# A nanobody against a lipocalin-like protein from Segatella hominis

The surface covered by this nanobody is built from the β-strands and adjoining loops of a lipocalin-like domain-containing protein from Segatella hominis. Aromatic side chains line the strands, with charged and polar groups around them. The target sequence may represent one domain of the protein.

Target: MRNSLIIALVFLLSMTCHAQKISISDFVGKTWVADSGYDGCGNIDWNIVFSAKSSEHKFVGKSDNKVSVFTYNTYLCSYNPEKYEASLLGNTNGKYIVFERKYTYKGKEYEDFFCGELLSLESNRLTIRMKHSTILFIAK

Starting nanobody (VHH, 114 residues): QVQLVESGGGLVQAEGSLRLSCLVSGDISSVRFMGWYRQAPGKQREFVARIFVEGDTSYADSVRGRFTISKDNSKKTLYLQMGSLQPEDTAVYYCRLIGPDGYWGQGTQVTVSS

In silico complex, binder last:
Amino acid sequence: MRNSLIIALVFLLSMTCHAQKISISDFVGKTWVADSGYDGCGNIDWNIVFSAKSSEHKFVGKSDNKVSVFTYNTYLCSYNPEKYEASLLGNTNGKYIVFERKYTYKGKEYEDFFCGELLSLESNRLTIRMKHSTILFIAK
Amino acid sequence: QVQLVESGGGLVQAEGSLRLSCLVSGDISSVRFMGWYRQAPGKQREFVARIFVEGDTSYADSVRGRFTISKDNSKKTLYLQMGSLQPEDTAVYYCRLIGPDGYWGQGTQVTVSS
């Protein structure tokens, strides 16, 4: 009982000590390179450069060196996002990151929205959990 | 959950044409890259073509000018129009949703006879 309580207290303190205050300002000034590329086995490199309210995503085809660069509205939030919320643009703190932009295809407008959980930020390593995968970004 | 079903493969004579289709069980309008890969006997799987959500396309040099990738978001379908086919194009062709949560199809056989 006493040892179990002490162990539980240590776990609780450890969890509170590891509660990260991640801010977009921690990302700015660096180029974040997805260590395994866009999907780990595709032929597309993925680099991200952050600003306070946006991120520039660069995709480079490994086999043809074709470059595609897109700018996303970007914010952090404290809850698991299900959609883009324009009123949250400018939020710089939270456990989740949102990326959003609009595009046109064959005369029709679409939304490119995606998000992830910010699992950790250590020195020059950022780990983001997407829907079914976890991506390691390394700052350059 | 996500399924990719290729169709349209088969046997065709050299200089012939085929159109491959890939039906996706989910909405493809938000998938940033989709593509086709192929694997010939005894070779590694290789990139053929990809399309970005805005319609930008990229092709392997060996197929540029002969193949056309396209998509129809309303039909949840990715296409590969293959023209001027040669025996070297013989392979299993795979559809792919490219990304961190990407998926592969099961493949469809294309055989080009001389």

Every structure here, like every gain, loss or neutral effect, is a computational estimate rather than a measurement. Numbering is sequential along each chain. Each round tests one replacement in the binder against the baseline, the best design so far.

## CDR3 beside the target's Asp39

Round 1 makes I98W in CDR3, and predicted binding is unchanged. Ile98 packs against the target's Asp39, whereas tryptophan reaches Tyr38, Trp46 and Phe59 and hydrogen-bonds to the Tyr38 backbone. The binder's Arg32 and Phe33 meanwhile exchange or lose aromatic partners, so the gains may be offset. Ile98 stays.

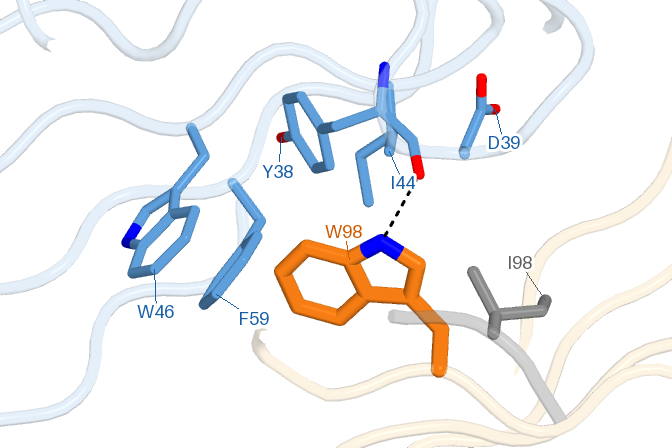
I98W near the target's Asp39, Trp46 and Phe59, with the old side chain gray, the new one orange and target residues blue. Dashes in these pictures mark polar contacts in a single prediction; the discussion ignores those that don't recur across predictions.

## CDR2 between the target's Asp64 and Phe70

Round 2 tests R50Q, and the predicted effect is strongly negative. Arg50 in CDR2 forms a salt bridge with the target's Asp64, hydrogen-bonds to Asn43 and lies against Ile44. Glutamine, shorter and uncharged, keeps only the Ile44 contact. Losing the polar interactions probably explains the drop, and arginine is retained.

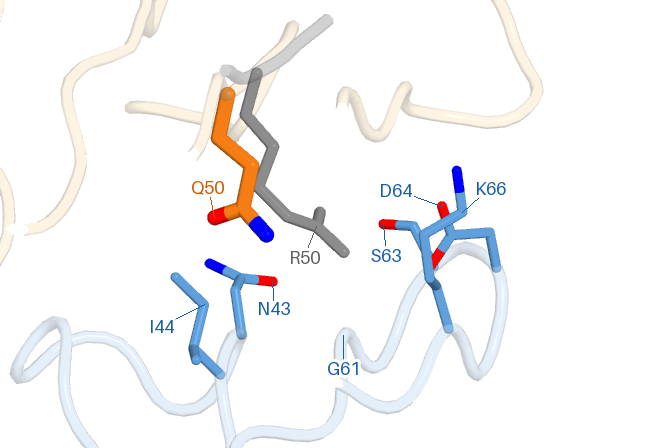
R50Q beside the target's Asn43, Ile44 and Asp64.

In round 3, F52H is predicted to be neutral. Histidine rests on the target's Phe70 as phenylalanine does, so a more polar ring seems equally acceptable in this part of CDR2. New contacts elsewhere, from binder Asp56 to target Lys66 and binder Pro100 to target Trp46, bring no net advantage. The baseline stands.

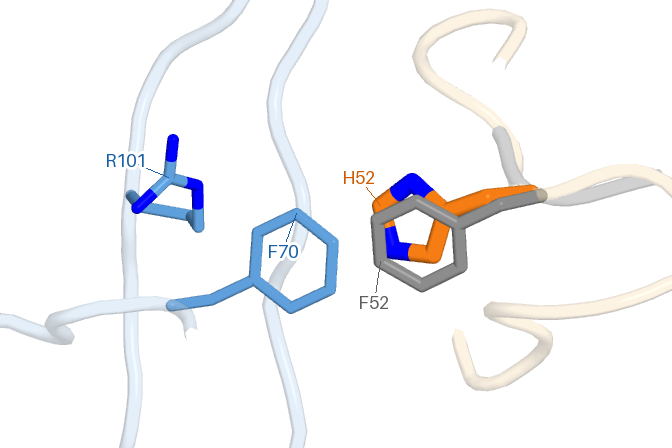
F52H near the target's Phe70 and Arg101.

Round 4 puts F52D at the same position, and it outperforms the baseline in silico. Aspartate still touches the target's Phe70. The binder's Glu54 leaves that ring, and its Pro100 meets target Trp46, as it also does with histidine. These contacts do not explain the gain. A negative charge may suit the neighborhood of the target's Arg101, although Asp52 forms no salt bridge. F52D enters the baseline.

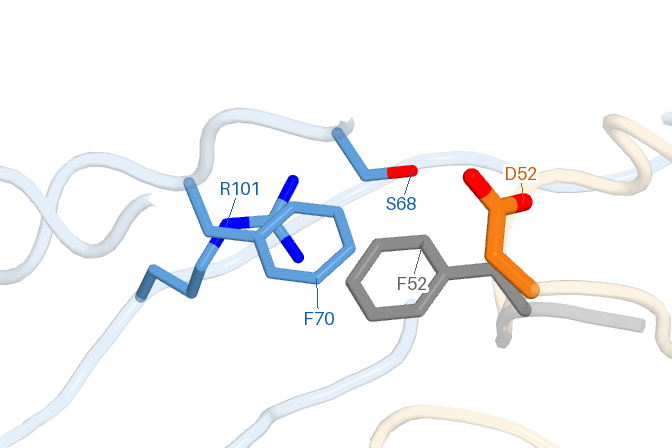
F52D with the target's Ser68, Phe70 and Arg101.

## CDR3 and CDR2 against the aromatic strands

With P100G in round 5, predicted binding is unchanged. Pro100 in CDR3 sits against the target's Trp46 and Met130, and its backbone hydrogen-bonds to Ser133. Glycine only grazes Ser133, but the binder's CDR1 gains contacts with target Trp46, Phe113 and Phe114 while losing one with Asp112. That rearrangement may compensate. Proline remains.

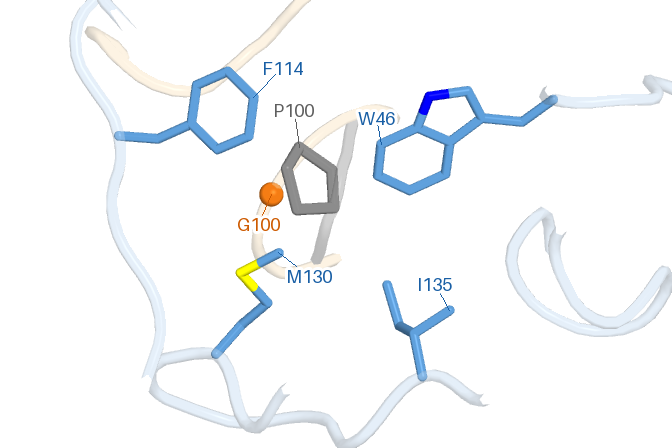
P100G near the target's Trp46, Phe114 and Met130.

V53F, the CDR2 replacement of round 6, is predicted to be deleterious. Valine contacts the target's Tyr103, and phenylalanine adds Phe70. However, binder Arg32 loses target Asp112, binder Phe33 loses target Ile44, and binder Asp101 loses its hydrogen bond to the target's Ser133 backbone. The larger ring may disturb the fit across the interface, and Val53 is kept.

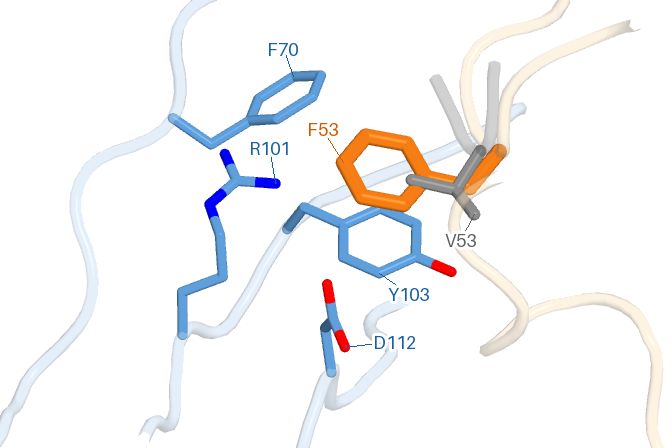
V53F beside the target's Phe70 and Tyr103.

## Acidic side chains near the target's Phe70 and His132

Round 7 introduces D52E, with a neutral predicted effect. The longer CDR2 side chain meets the target's Phe70 just as aspartate does. With the two acids comparable and both rings behind aspartate, charge plausibly matters more here than exact length. Asp52 carries forward.

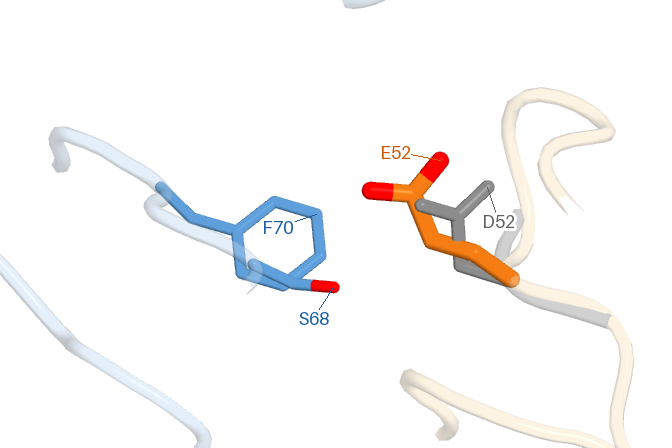
D52E next to the target's Ser68 and Phe70.

In round 8, D101E leaves predicted binding unchanged. Asp101 in CDR3 lies against the target's Lys131 and His132 and hydrogen-bonds to His132 and Ser133. Glutamate gives up Ser133, bonds to the backbone of Lys131 and His132, and reaches Met130. This stretch apparently offers hydrogen-bond donors for a carboxylate at either length. Aspartate stays.

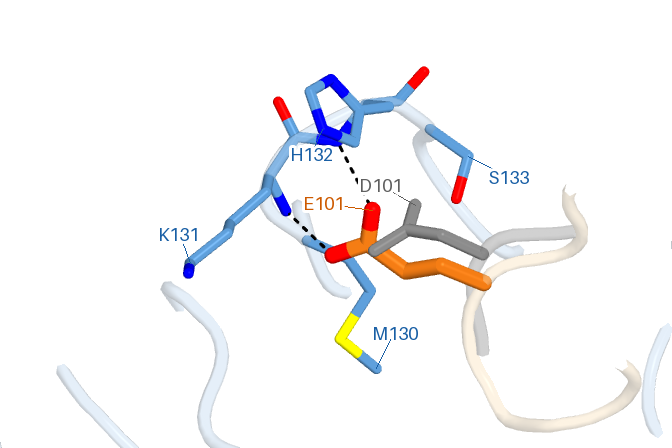
D101E along the target's Met130, Lys131, His132 and Ser133.

## CDR3 and CDR1 around the target's Phe59 and Phe114

P100Y underperforms the baseline in silico in round 9. Tyrosine preserves proline's contacts with the target's Trp46, Met130 and Ser133, adds packing against His57, Phe59 and Phe114, and hydrogen-bonds to His57. The contacts alone do not account for the loss. Since glycine is tolerated, crowding or the cost of burying a hydroxyl is likelier than a need for proline's rigidity. The replacement is dropped.

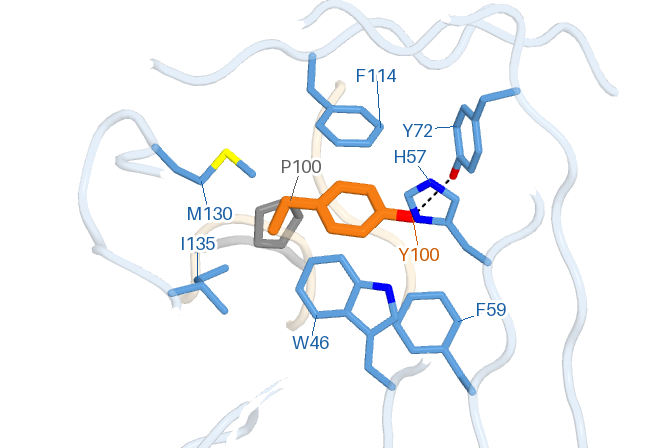
P100Y among the target's Trp46, His57, Phe59, Phe114 and Met130.

Round 10 brings S30E to CDR1 and is predicted to be neutral. Serine only brushes the target's Phe113, while glutamate lies against Phe114. Its carboxylate finds no steady polar partner, which may be why the extra reach yields nothing. Ser30 remains.

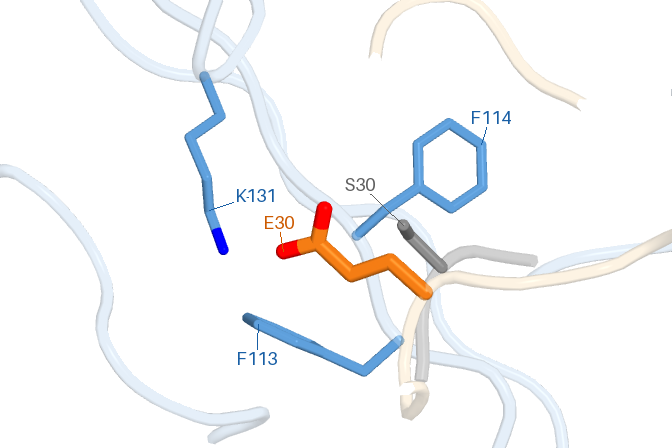
S30E near the target's Phe113, Phe114 and Lys131.

For F33T in round 11, predicted binding is sharply reduced. Phe33 in CDR1 packs against the target's Ile44 and Phe59, but the small, polar threonine holds no lasting contact. The pose shifts: binder Arg32 leaves target Asp112 and Phe114, binder Asp52 leaves target Phe70, and binder Asp27 and Val31 pick up contacts around target Lys108 and Tyr110. The ring appears to anchor the nanobody's orientation, and it is retained.

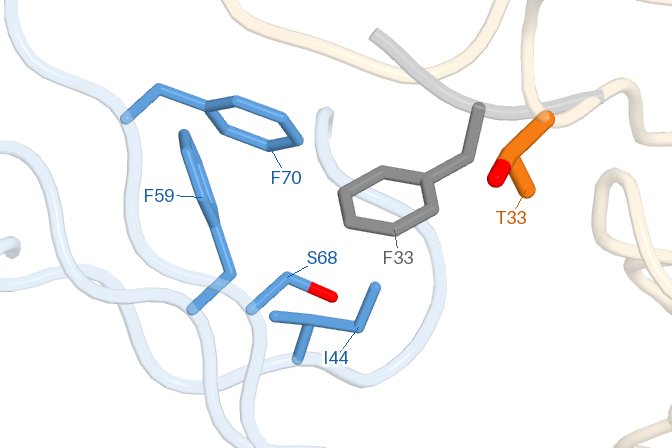
F33T facing the target's Ile44, Phe59, Ser68 and Phe70.

Round 12 tests the neighboring R32F, which is superior by the score. In the baseline, Arg32 lies against the target's Phe70, Asp112 and Phe114, without the Asp112 salt bridge it has in the starting design. Phenylalanine settles against Trp46, Phe59 and Phe114, and this aromatic cluster probably suits a nonpolar ring better than a charged group. Elsewhere, binder Gly99 gains a backbone hydrogen bond to target Tyr38, while binder Trp104 loses target Cys41. R32F joins F52D in the baseline.

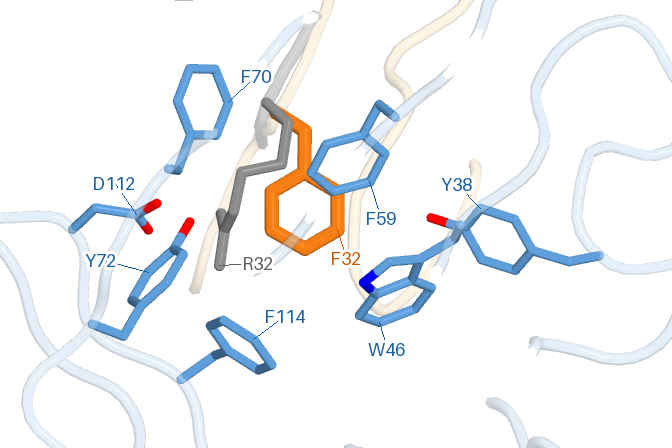
R32F among the target's Trp46, Phe59, Phe70, Asp112 and Phe114.

## CDR2 at the target's Lys66

Round 13 makes D56V, and predicted binding is unchanged. Asp56 in CDR2 forms a salt bridge with the target's Lys66, whereas valine has no persistent target contact. The binder's Phe32 and Val53 both gain contact with target Phe70. Either that compensates or the salt bridge contributes little. Asp56 is kept.

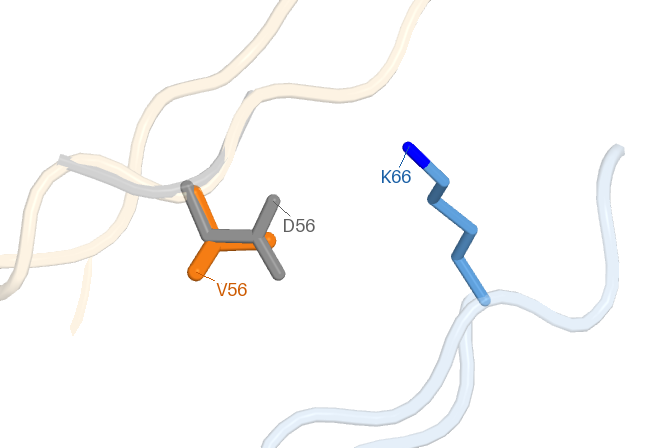
D56V beside the target's Lys66.

## CDR3 and CDR1 near the target's Tyr38 and Asp112

The predicted effect of G99L in round 14 is negative. Gly99 in CDR3 hydrogen-bonds through its backbone to the target's Tyr38. Leucine loses that bond and instead packs against Tyr38, Trp46 and Phe59. It may distort the loop or crowd the binder's Phe32, which already uses Trp46 and Phe59. Glycine stays.

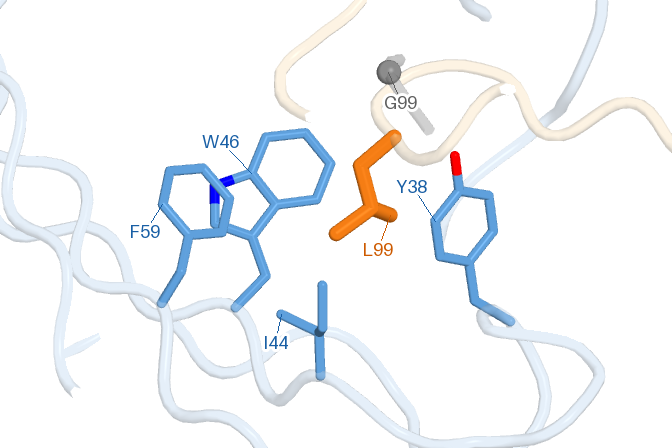
G99L near the target's Tyr38, Trp46 and Phe59.

In round 15, S30K is predicted to be neutral. In the current baseline, Ser30 of CDR1 hydrogen-bonds to the target's Asp112 and touches Phe114. Lysine keeps the Phe114 contact and makes a salt bridge with Asp112. Glutamate is also neutral on the earlier baseline, so this position seems largely indifferent to charge. Serine is retained.

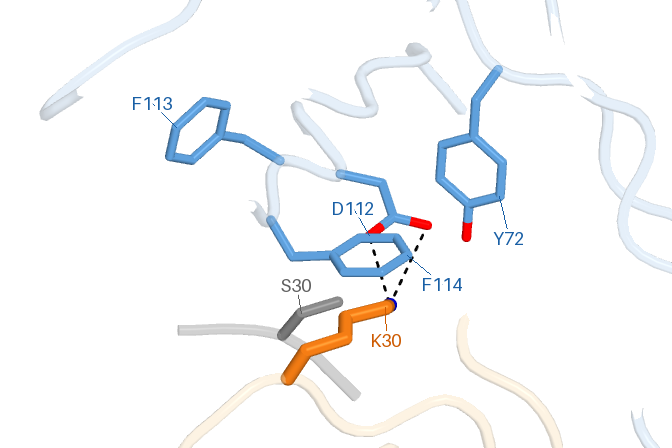
S30K beside the target's Asp112 and Phe114.

## The resulting interface

The best design carries F52D and R32F. It far outperforms the starting nanobody in silico, and its interface is predicted with confidence.

Final nanobody: QVQLVESGGGLVQAEGSLRLSCLVSGDISSVFFMGWYRQAPGKQREFVARIDVEGDTSYADSVRGRFTISKDNSKKTLYLQMGSLQPEDTAVYYCRLIGPDGYWGQGTQVTVSS

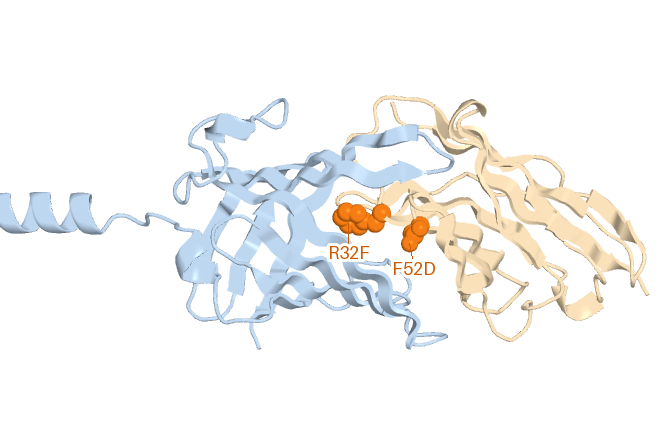
The final complex, with the target pale blue, the binder pale orange and the side chains that differ from the start as orange spheres.

## What this target wants from a binder

The predictions favor an aromatic core in CDR1: Phe32 against the target's Trp46, Phe59 and Phe114, and Phe33 against its Ile44 and Phe59. In CDR2 they favor the long, positive Arg50, reaching target Asp64 and Asn43, and an acidic side chain at binder position 52 beside target Phe70. Replacing Arg50 with glutamine or Phe33 with threonine causes the largest predicted losses.

Around this core, the models prefer compact binder residues: valine at 53, glycine at 99, and proline or glycine at 100. Either acid at binder position 101 serves the target's Lys131–Ser133 stretch, and binder positions 30, 56 and 98 tolerate the alternatives tried. The predictions argue against adding bulk at 53, 99 or 100, where each larger side chain touches more of the target's aromatic surface yet reduces predicted binding.